Target, an archaeal PRC-barrel domain-containing protein: MVKLILARQLAGRKLITNDGEEIGRLVDILINEKNGKLETLVVEPNPDNLTMRKMKKEEGLVYIPYTAILAASDYVIVDKKSFM

Starting antibody Fv: VH: EVQLQESGPSLVKPSQTLSLTCSVTGDGFENDDFSWIRKFPGNKLEYMGYINSDGDAYYHPSLKSRISITRDTSKNQYYLQLNSVTTEDTATYYCASNTSFVWGAGTTVTVSS VL: DIVLTQSPATLSVTPGDSVSLSCRASQSVTIRFHWYQQKSHESPRLLIKYADQSVSGIPSRFSGSGSGTDFTLSINSVETEDFGMYFCQQARNHQSTFGGGTKLEIK

Predicted complex (target, then binder):
């Protein structure tokens, strides 16, 4: 289970996959308006990451499920399988 | 690196439609999205809108009734249409990549009879 | 609409001075906020992205700070090539807007 960190404290942190790939950095977290739960990570893609170069962009950003988070500290660790 | 170049008429008459093309070349992100921005005399910038990789366009509310942003992905070209222009639409028009923040050189359009 | 208010409108300095340019948003934009420089007859050039992130090829004397509604661009030891217009941009909620600009000019 991922420890919940305040969304403001996570903004700006780098995202790294469970196999060590840097995919980008966190810009924002979107909330489900009906229940207040965190739903989506808004990520500035790393231009050197091949997967992120191909992912759909919206305003230059990539959207990844919040449930992809495995751990959060100085870095946000995400499960690669959850968004590929 | 991605490179963008705007093209189209430099003079358009009032009440006509302004049509511009953004040609995108070079090596950038796949599934990028592209914006249209204009700079008025007096150095004011206005974000007009953008089109995403699915072809969905989003527009500034003040322009929504007369703007259209479209694309031809086979040519890697992006298009701006602005209907019913007036002299207040006189500006330098830019396209830009939303992922790389690269802007084209801009094209100056004068709306005058 | 999110309104960006830049201040001052004009900043007159001597080369070597250190300066700060302010941009305030009418509501929070988180860090979806960028700084551009535009010199005469050129396209805008990105200086700082996402409030405080450096951009390759931009001199280190440029730095950004802030989040939410209050943002600052700092120029440490202004050089003669730095004179021109500076614009802030917010890019939240599909409705990007720009500030009115700050002109940096020689005293």
């Amino acid at each position: 289970m991922v420890k919940l960190i305040l969304a403001r404290q996570l903004a700006g942190r780098k995202l790294i996959t469970n196999d060590g790939e840097e995919i980008g950095r966190l810009v924002d977290i979107l909330i489900n308006e009906k229940n207040g739960k965190l739903e989506t990570l808004v990520v500035e893609p790393n231009p050197d990451n091949l997967t992120m170069r191909k992912m759909k962009k919206e305003e230059g950003l990539v959207y990844i499920p919040y449930t992809a988070i495995l751990a959060a500290s100085d870095y946000v660790i995400v499960d690669k399988k959850s968004f590929m | 690196e991605v490179q963008l170049q705007e093209s189209g008429p430099s003079l358009v008459k009032p009440s006509q439609t302004l049509s511009l093309t953004c040609s995108v070349t070079g090596d950038g992100f796949e599934n990028d999205d592209f914006s249209w921005i204009r700079k008025f005399p007096g150095n004011k910038l206005e974000y007009m809108g953008y089109i995403n990789s699915d072809g969905d366009a989003y527009y500034h509310p003040s322009l929504k009734s007369r703007i259209s942003i479209t694309r031809d992905t086979s040519k890697n070209q992006y298009y701006l249409q602005l209907n019913s222009v007036t002299t207040e639409d006189t500006a330098t028009y830019y396209c830009a990549s939303n992922t790389s923040f690269v802007w084209g050189a801009g094209t100056t359009v004068t709306v005058s009879s | 609409d999110i309104v960006l208010t830049q201040s001052p409108a004009t900043l007159s300095v001597t080369p070597g001075d250190s300066v700060s340019l302010s941009c305030r948003a009418s509501q929070s934009v988180t860090i979806r906020f960028h700084w551009y420089q535009q010199k005469s007859h050129e396209s805008p050039r990105l200086l700082i992205k996402y409030a405080d992130q450096s951009v390759s090829g931009i001199p280190s004397r440029f730095s950004g700070s802030g989040s939410g509604t209050d943002f600052t661009l700092s120029i440490n030891s202004v050089e003669t090539e730095d004179f021109g217009m500076y614009f802030c941009q917010q890019a939240r909620n599909h409705q990007s807007t720009f500030g009115g600009g700050t002109k940096l000019e020689i005293k």

The site centred on the target's K54–G60 stretch, flanked by R53 and a strand surface bearing R25, V27, E44 and L61. Antibody residues carry H: or L: and are numbered sequentially along each chain; target residues have no prefix. All structures and binding outcomes here are computer predictions, not measurements.

## Round 1: H:Y50F/H:N52M

H:Y50 and H:N52 both hydrogen-bonded to E58 and lay against it, with the tyrosine also touching E59. Replacing them was predicted to impair binding severely. No reliable pose emerged, perhaps because neither new side chain could donate a hydrogen bond to the carboxylate.

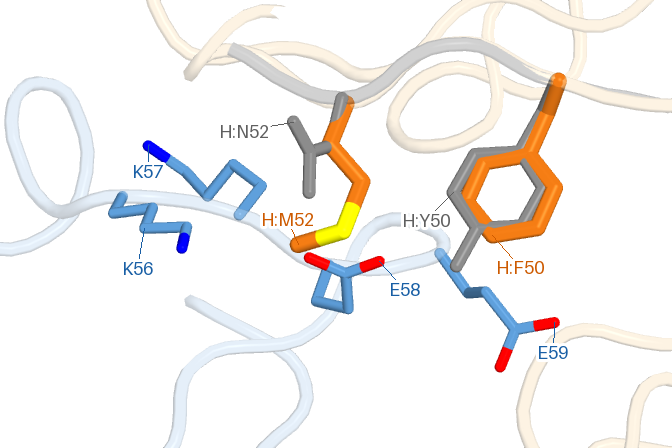
H:Y50F/H:N52M near E58 and E59, overlaid on the earlier pose, with old side chains gray, new ones orange and target residues blue. Each close-up shows one of several predicted models, with close polar atoms joined by dashes; only those that persist from model to model count as bonds in the text.

## Round 2: H:N31E/L:R32N

H:N31 hydrogen-bonded to the K54 backbone, while L:R32 touched V27 and formed a salt bridge with E59. Predicted binding was about unchanged, and the starting design stayed. The pose shifted, however: the H:E31 backbone bonded to K81, and L:N32 to the T17 and N18 backbones. The tie therefore said little about the original contacts.

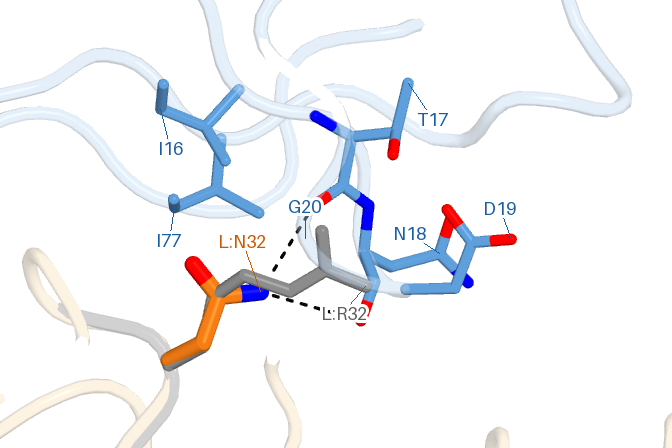
L:R32N near T17 and N18, with the old binder overlaid on the new pose.

## Round 3: H:G28P/L:Q53R

H:G28 grazed R53, and L:Q53 rested against R25. Predicted affinity increased, making this variant the incumbent. H:P28 met P47, H:F29 gained contact with N46 and M52, and L:R53 touched G12 and formed a salt bridge with E44. The added charge pairing or a stiffer heavy-chain loop could explain the gain.

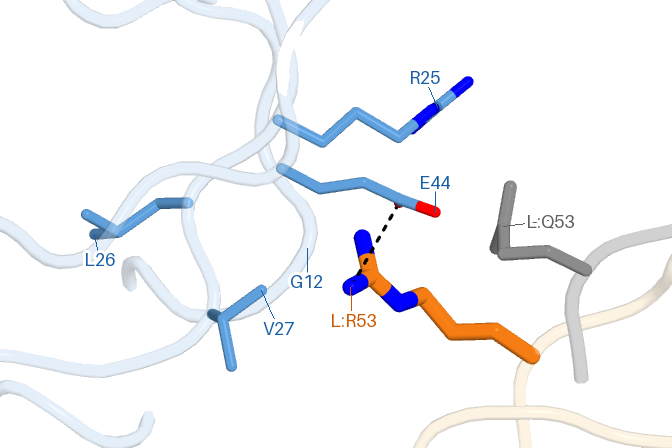
L:Q53R beside G12, R25 and E44.

## Round 4: H:F29D/L:F33L

H:F29 lay against P45–P47, M52, R53 and K57; L:F33 had no stable target contact. The pair was predicted to boost binding and was carried forward. H:D29 kept contact with R53 and formed a salt bridge with K57, while L:L33 stayed off the target. H:D27, H:P28 and H:N31 gained polar bonds to R53, although H:E30 lost contacts. This basic patch apparently suited a carboxylate better than a broad aromatic contact.

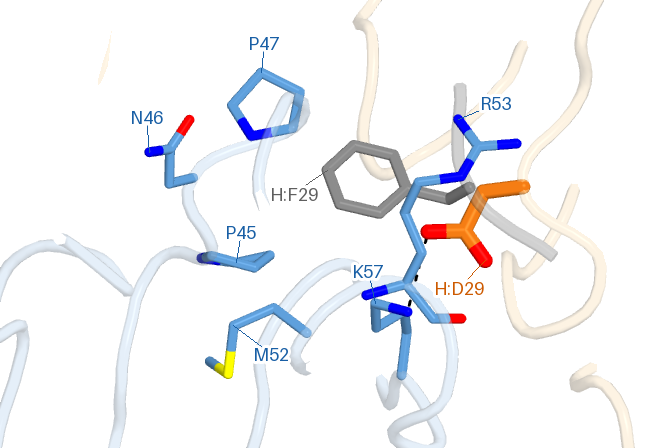
H:F29D among P47, M52, R53 and K57.

## Round 5: L:K49N/L:Y50F

The framework residue L:K49 formed a salt bridge with E44, and L:Y50 covered V27, E44 and L61. Predicted binding was much weaker. L:F50 preserved the ring's contacts, but L:N49 offered E44 only a neutral hydrogen bond. The lost charge was the likelier cause, though the missing tyrosine hydroxyl may also have mattered.

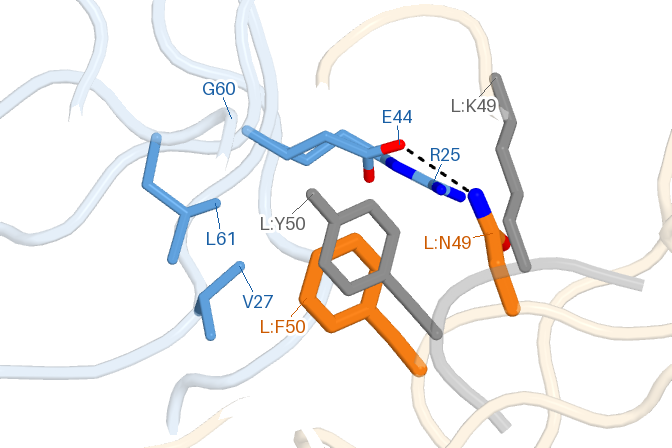
L:K49N/L:Y50F beside V27, E44 and L61.

## Round 6: H:N52F/H:T99K

H:N52 hydrogen-bonded to E58, and H:T99 touched K57 and G60. The predicted effect was strongly negative, and the complex could not be modelled with confidence. Phenylalanine may have deprived E58 of a partner, or the new lysine may have been repelled by K57.

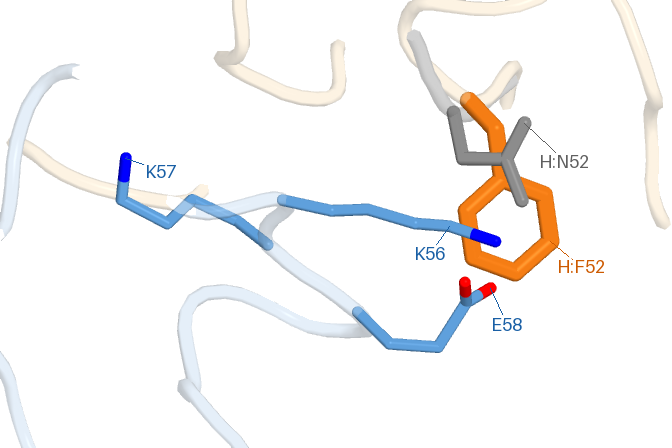
H:N52F near K56–E58, overlaid on the earlier pose.

## Round 7: H:N52G/H:Y58L

H:N52 bonded to E58, which H:Y58 only brushed. Predicted affinity decreased. Neither replacement held a target contact, and H:Y50 lost its own hydrogen bond to E58. New contacts with E59 apparently could not compensate for the loosened network around E58.

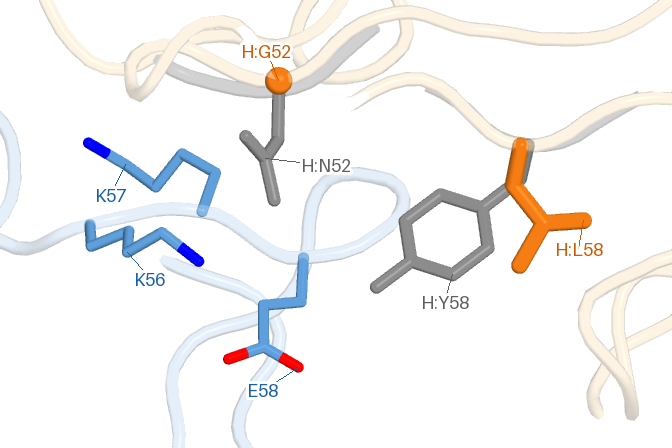
H:N52G/H:Y58L near K56–E58.

## Round 8: H:D29F/L:R53Q

These reversions removed the salt bridges from H:D29 to K57 and from L:R53 to E44. They were predicted to diminish binding. H:F29 lay against P47, R53 and K57, L:Q53 rested on R25, and H:P28 and H:N31 lost their hydrogen bonds to R53. This supported the value of the charged pair without separating their contributions.

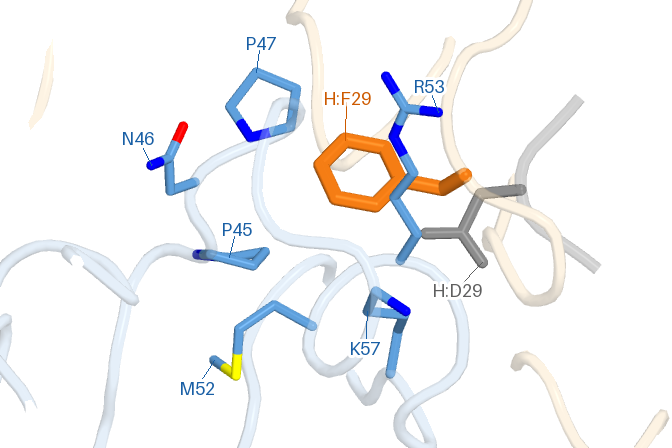
H:D29F among P47, R53 and K57.

## Round 9: H:P28Y/L:L33F

H:P28 bonded to R53 through its backbone, and L:L33 made no lasting target contact. The predicted effect was neutral, so the incumbent remained. H:Y28 kept the backbone bond, which needs no particular side chain, and L:F33 stayed off the target. Tolerance of L:F33 hinted that H:F29D had driven the gain in round 4.

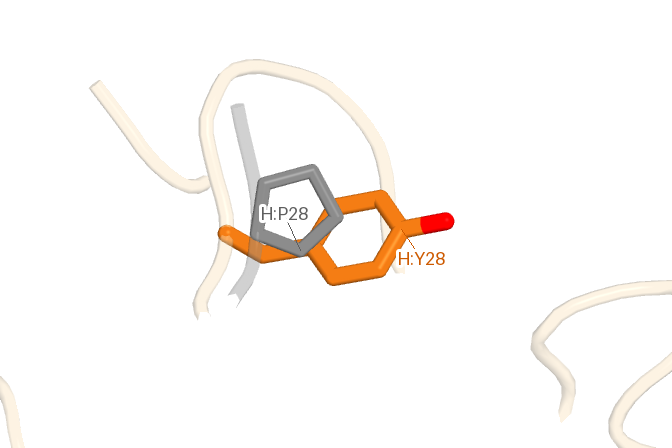
H:P28Y, with no target residue close enough to be drawn.

## Round 10: H:N31F/H:Y50H

H:N31 hydrogen-bonded to the backbones of R53, K54 and K57 and touched M55; H:Y50 bonded to E58. Predicted affinity decreased sharply. H:F31 lay along K54–K57 without those bonds, and the shorter H:H50 touched only E59. Surface contact seemed a poor substitute for well-placed hydrogen bonds.

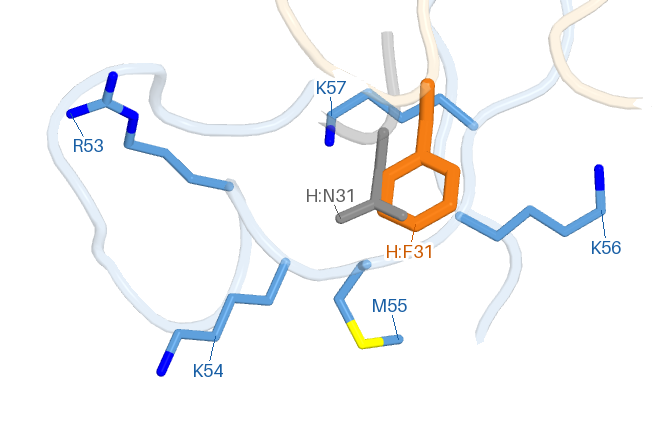
H:N31F along R53–K57.

## Round 11: H:D33E/L:Y50S

H:D33 sat against E58 and E59, bonding to the E59 and G60 backbones despite the like charge nearby. L:Y50 covered V27, E44 and L61. These edits were predicted to impair binding greatly. H:E33 kept the backbone bonds, whereas L:S50 traded the ring's contacts for a hydrogen bond to E44. Uncovering V27 and L61 was probably costly, although the longer glutamate may also have disturbed its neighbours.

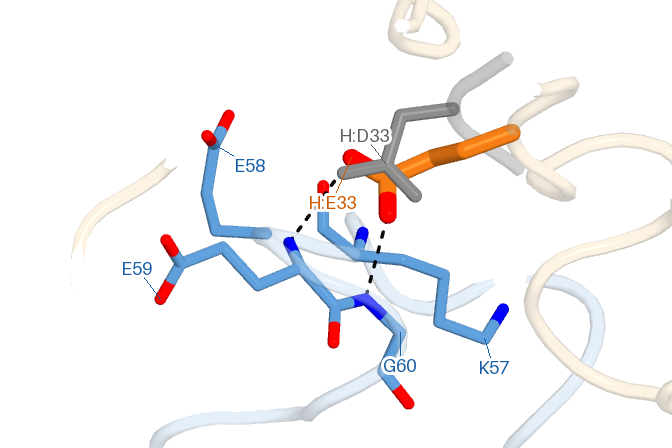
H:D33E beside K57–G60.

## Round 12: H:D33S/L:H94R

H:D33 lay near the negative charge of E58, while L:H94 touched E58 and bonded to E59 through its backbone. Predicted binding was weaker. H:S33 still bonded to the E59 and G60 backbones, and L:R94 formed a salt bridge with E58. Charge alone would have favoured these edits, so the reduced packing around E58 and E59 may have outweighed it.

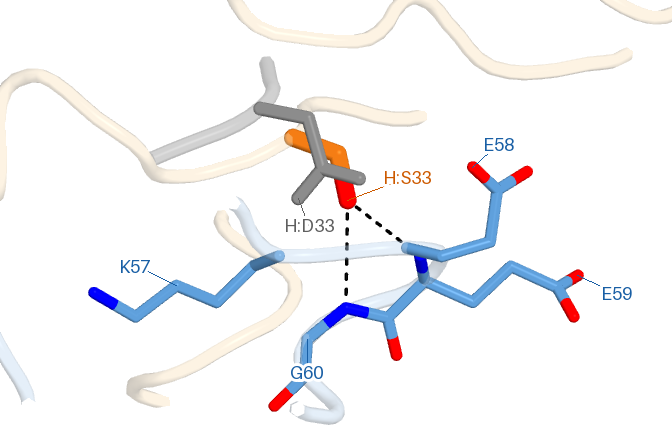
H:D33S beside K57–G60.

## Round 13: L:I31M/L:A91R

L:I31 rested on V27, and L:A91 scarcely reached E59. The edits were predicted to improve binding, and the variant became the incumbent. L:M31 only grazed V27, but L:R91 hydrogen-bonded to the E59 backbone. L:T30 and L:R32 engaged D28, the latter through a salt bridge, while H:T99 left K57 and G60. The arginine's reach and the new charge pairing plausibly helped, though neither edit was tested alone.

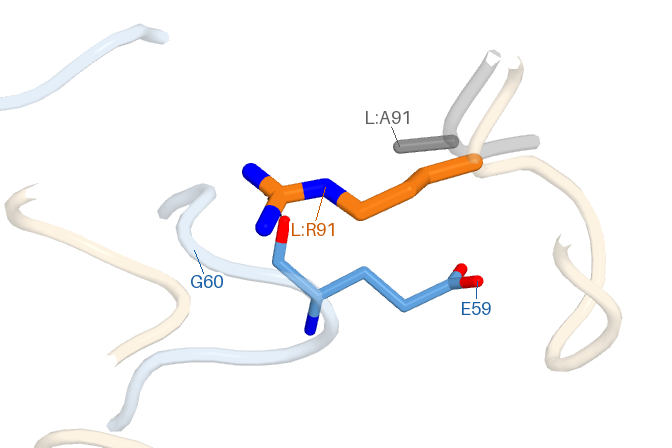
L:A91R beside E59 and G60.

## Round 14: H:N31F/H:N52F

H:N31 bonded to the target backbone at R53, K54 and K57, and H:N52 to E58. With phenylalanine at both positions, predicted binding was far weaker. No dependable pose was found, consistent with a need for small polar side chains here.

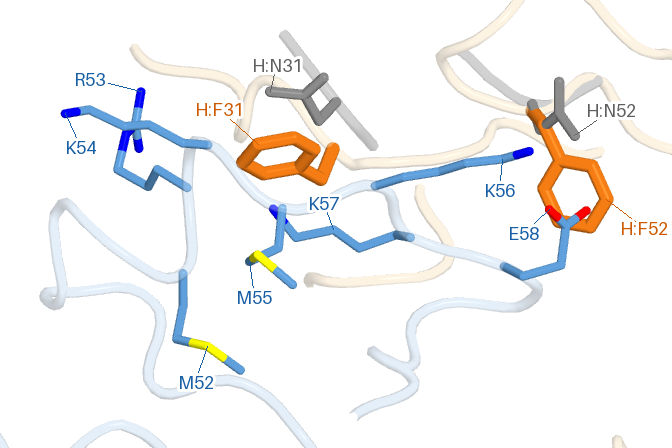
H:N31F/H:N52F along M52–E58, overlaid on the earlier pose.

## Round 15: H:P28Y/L:L33F

In the current incumbent, H:P28 still made its backbone bond to R53, and L:L33 still lacked a stable contact. Predicted affinity held level, and the incumbent was retained. H:Y28 kept the bond and L:F33 remained off the target, though L:N93 lost a backbone bond to E59. Both positions again appeared tolerant.

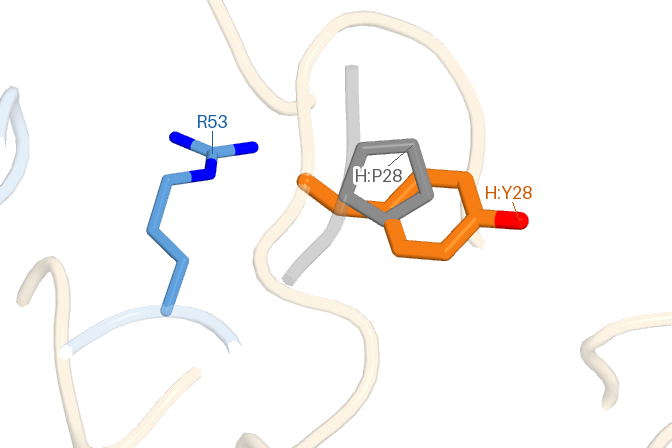
H:P28Y beside R53.

## What the target wants

The best design came from round 13 and carried H:G28P/H:F29D/L:I31M/L:F33L/L:Q53R/L:A91R. Its interface was modelled confidently, and its predicted binding was far stronger than at the start.

Final sequence: VH: EVQLQESGPSLVKPSQTLSLTCSVTGDPDENDDFSWIRKFPGNKLEYMGYINSDGDAYYHPSLKSRISITRDTSKNQYYLQLNSVTTEDTATYYCASNTSFVWGAGTTVTVSS VL: DIVLTQSPATLSVTPGDSVSLSCRASQSVTMRLHWYQQKSHESPRLLIKYADRSVSGIPSRFSGSGSGTDFTLSINSVETEDFGMYFCQQRRNHQSTFGGGTKLEIK

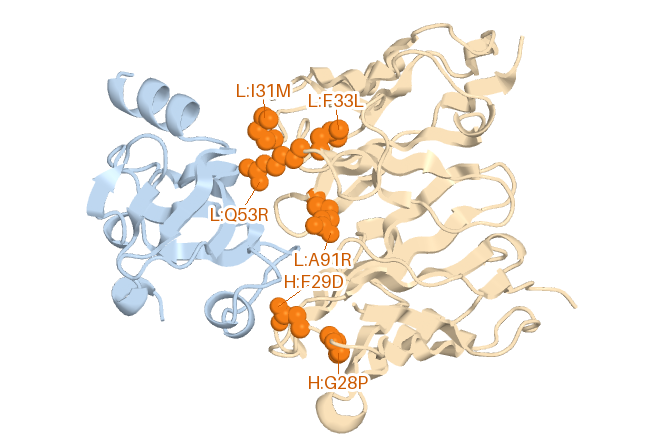
The final complex, with the target pale blue, the binder pale orange and side chains changed from the start as orange spheres.

Because edits came in pairs, preferences at single positions are inferences. The predictions favoured complementary charges on either flank: acidic H:D27, H:D29 and H:D54 facing R53, K57 and K56, and basic L:K49 and L:R53 facing E44, with L:R32 facing D28. Between them, they favoured hydrogen bonds and a close fit: H:N31, H:D33 and L:R91 against the target backbone, and H:Y50, H:N52 and L:H94 around E58. An aromatic ring at L:50 suited V27 and L61, while H:28 and L:33 accepted alternatives.

The predictions argued against stripping hydrogen-bond donors from E58, placing phenylalanine at H:31 or H:52, neutralising L:K49, shrinking L:Y50, and giving up the fit around E58 and E59 for better charge matching.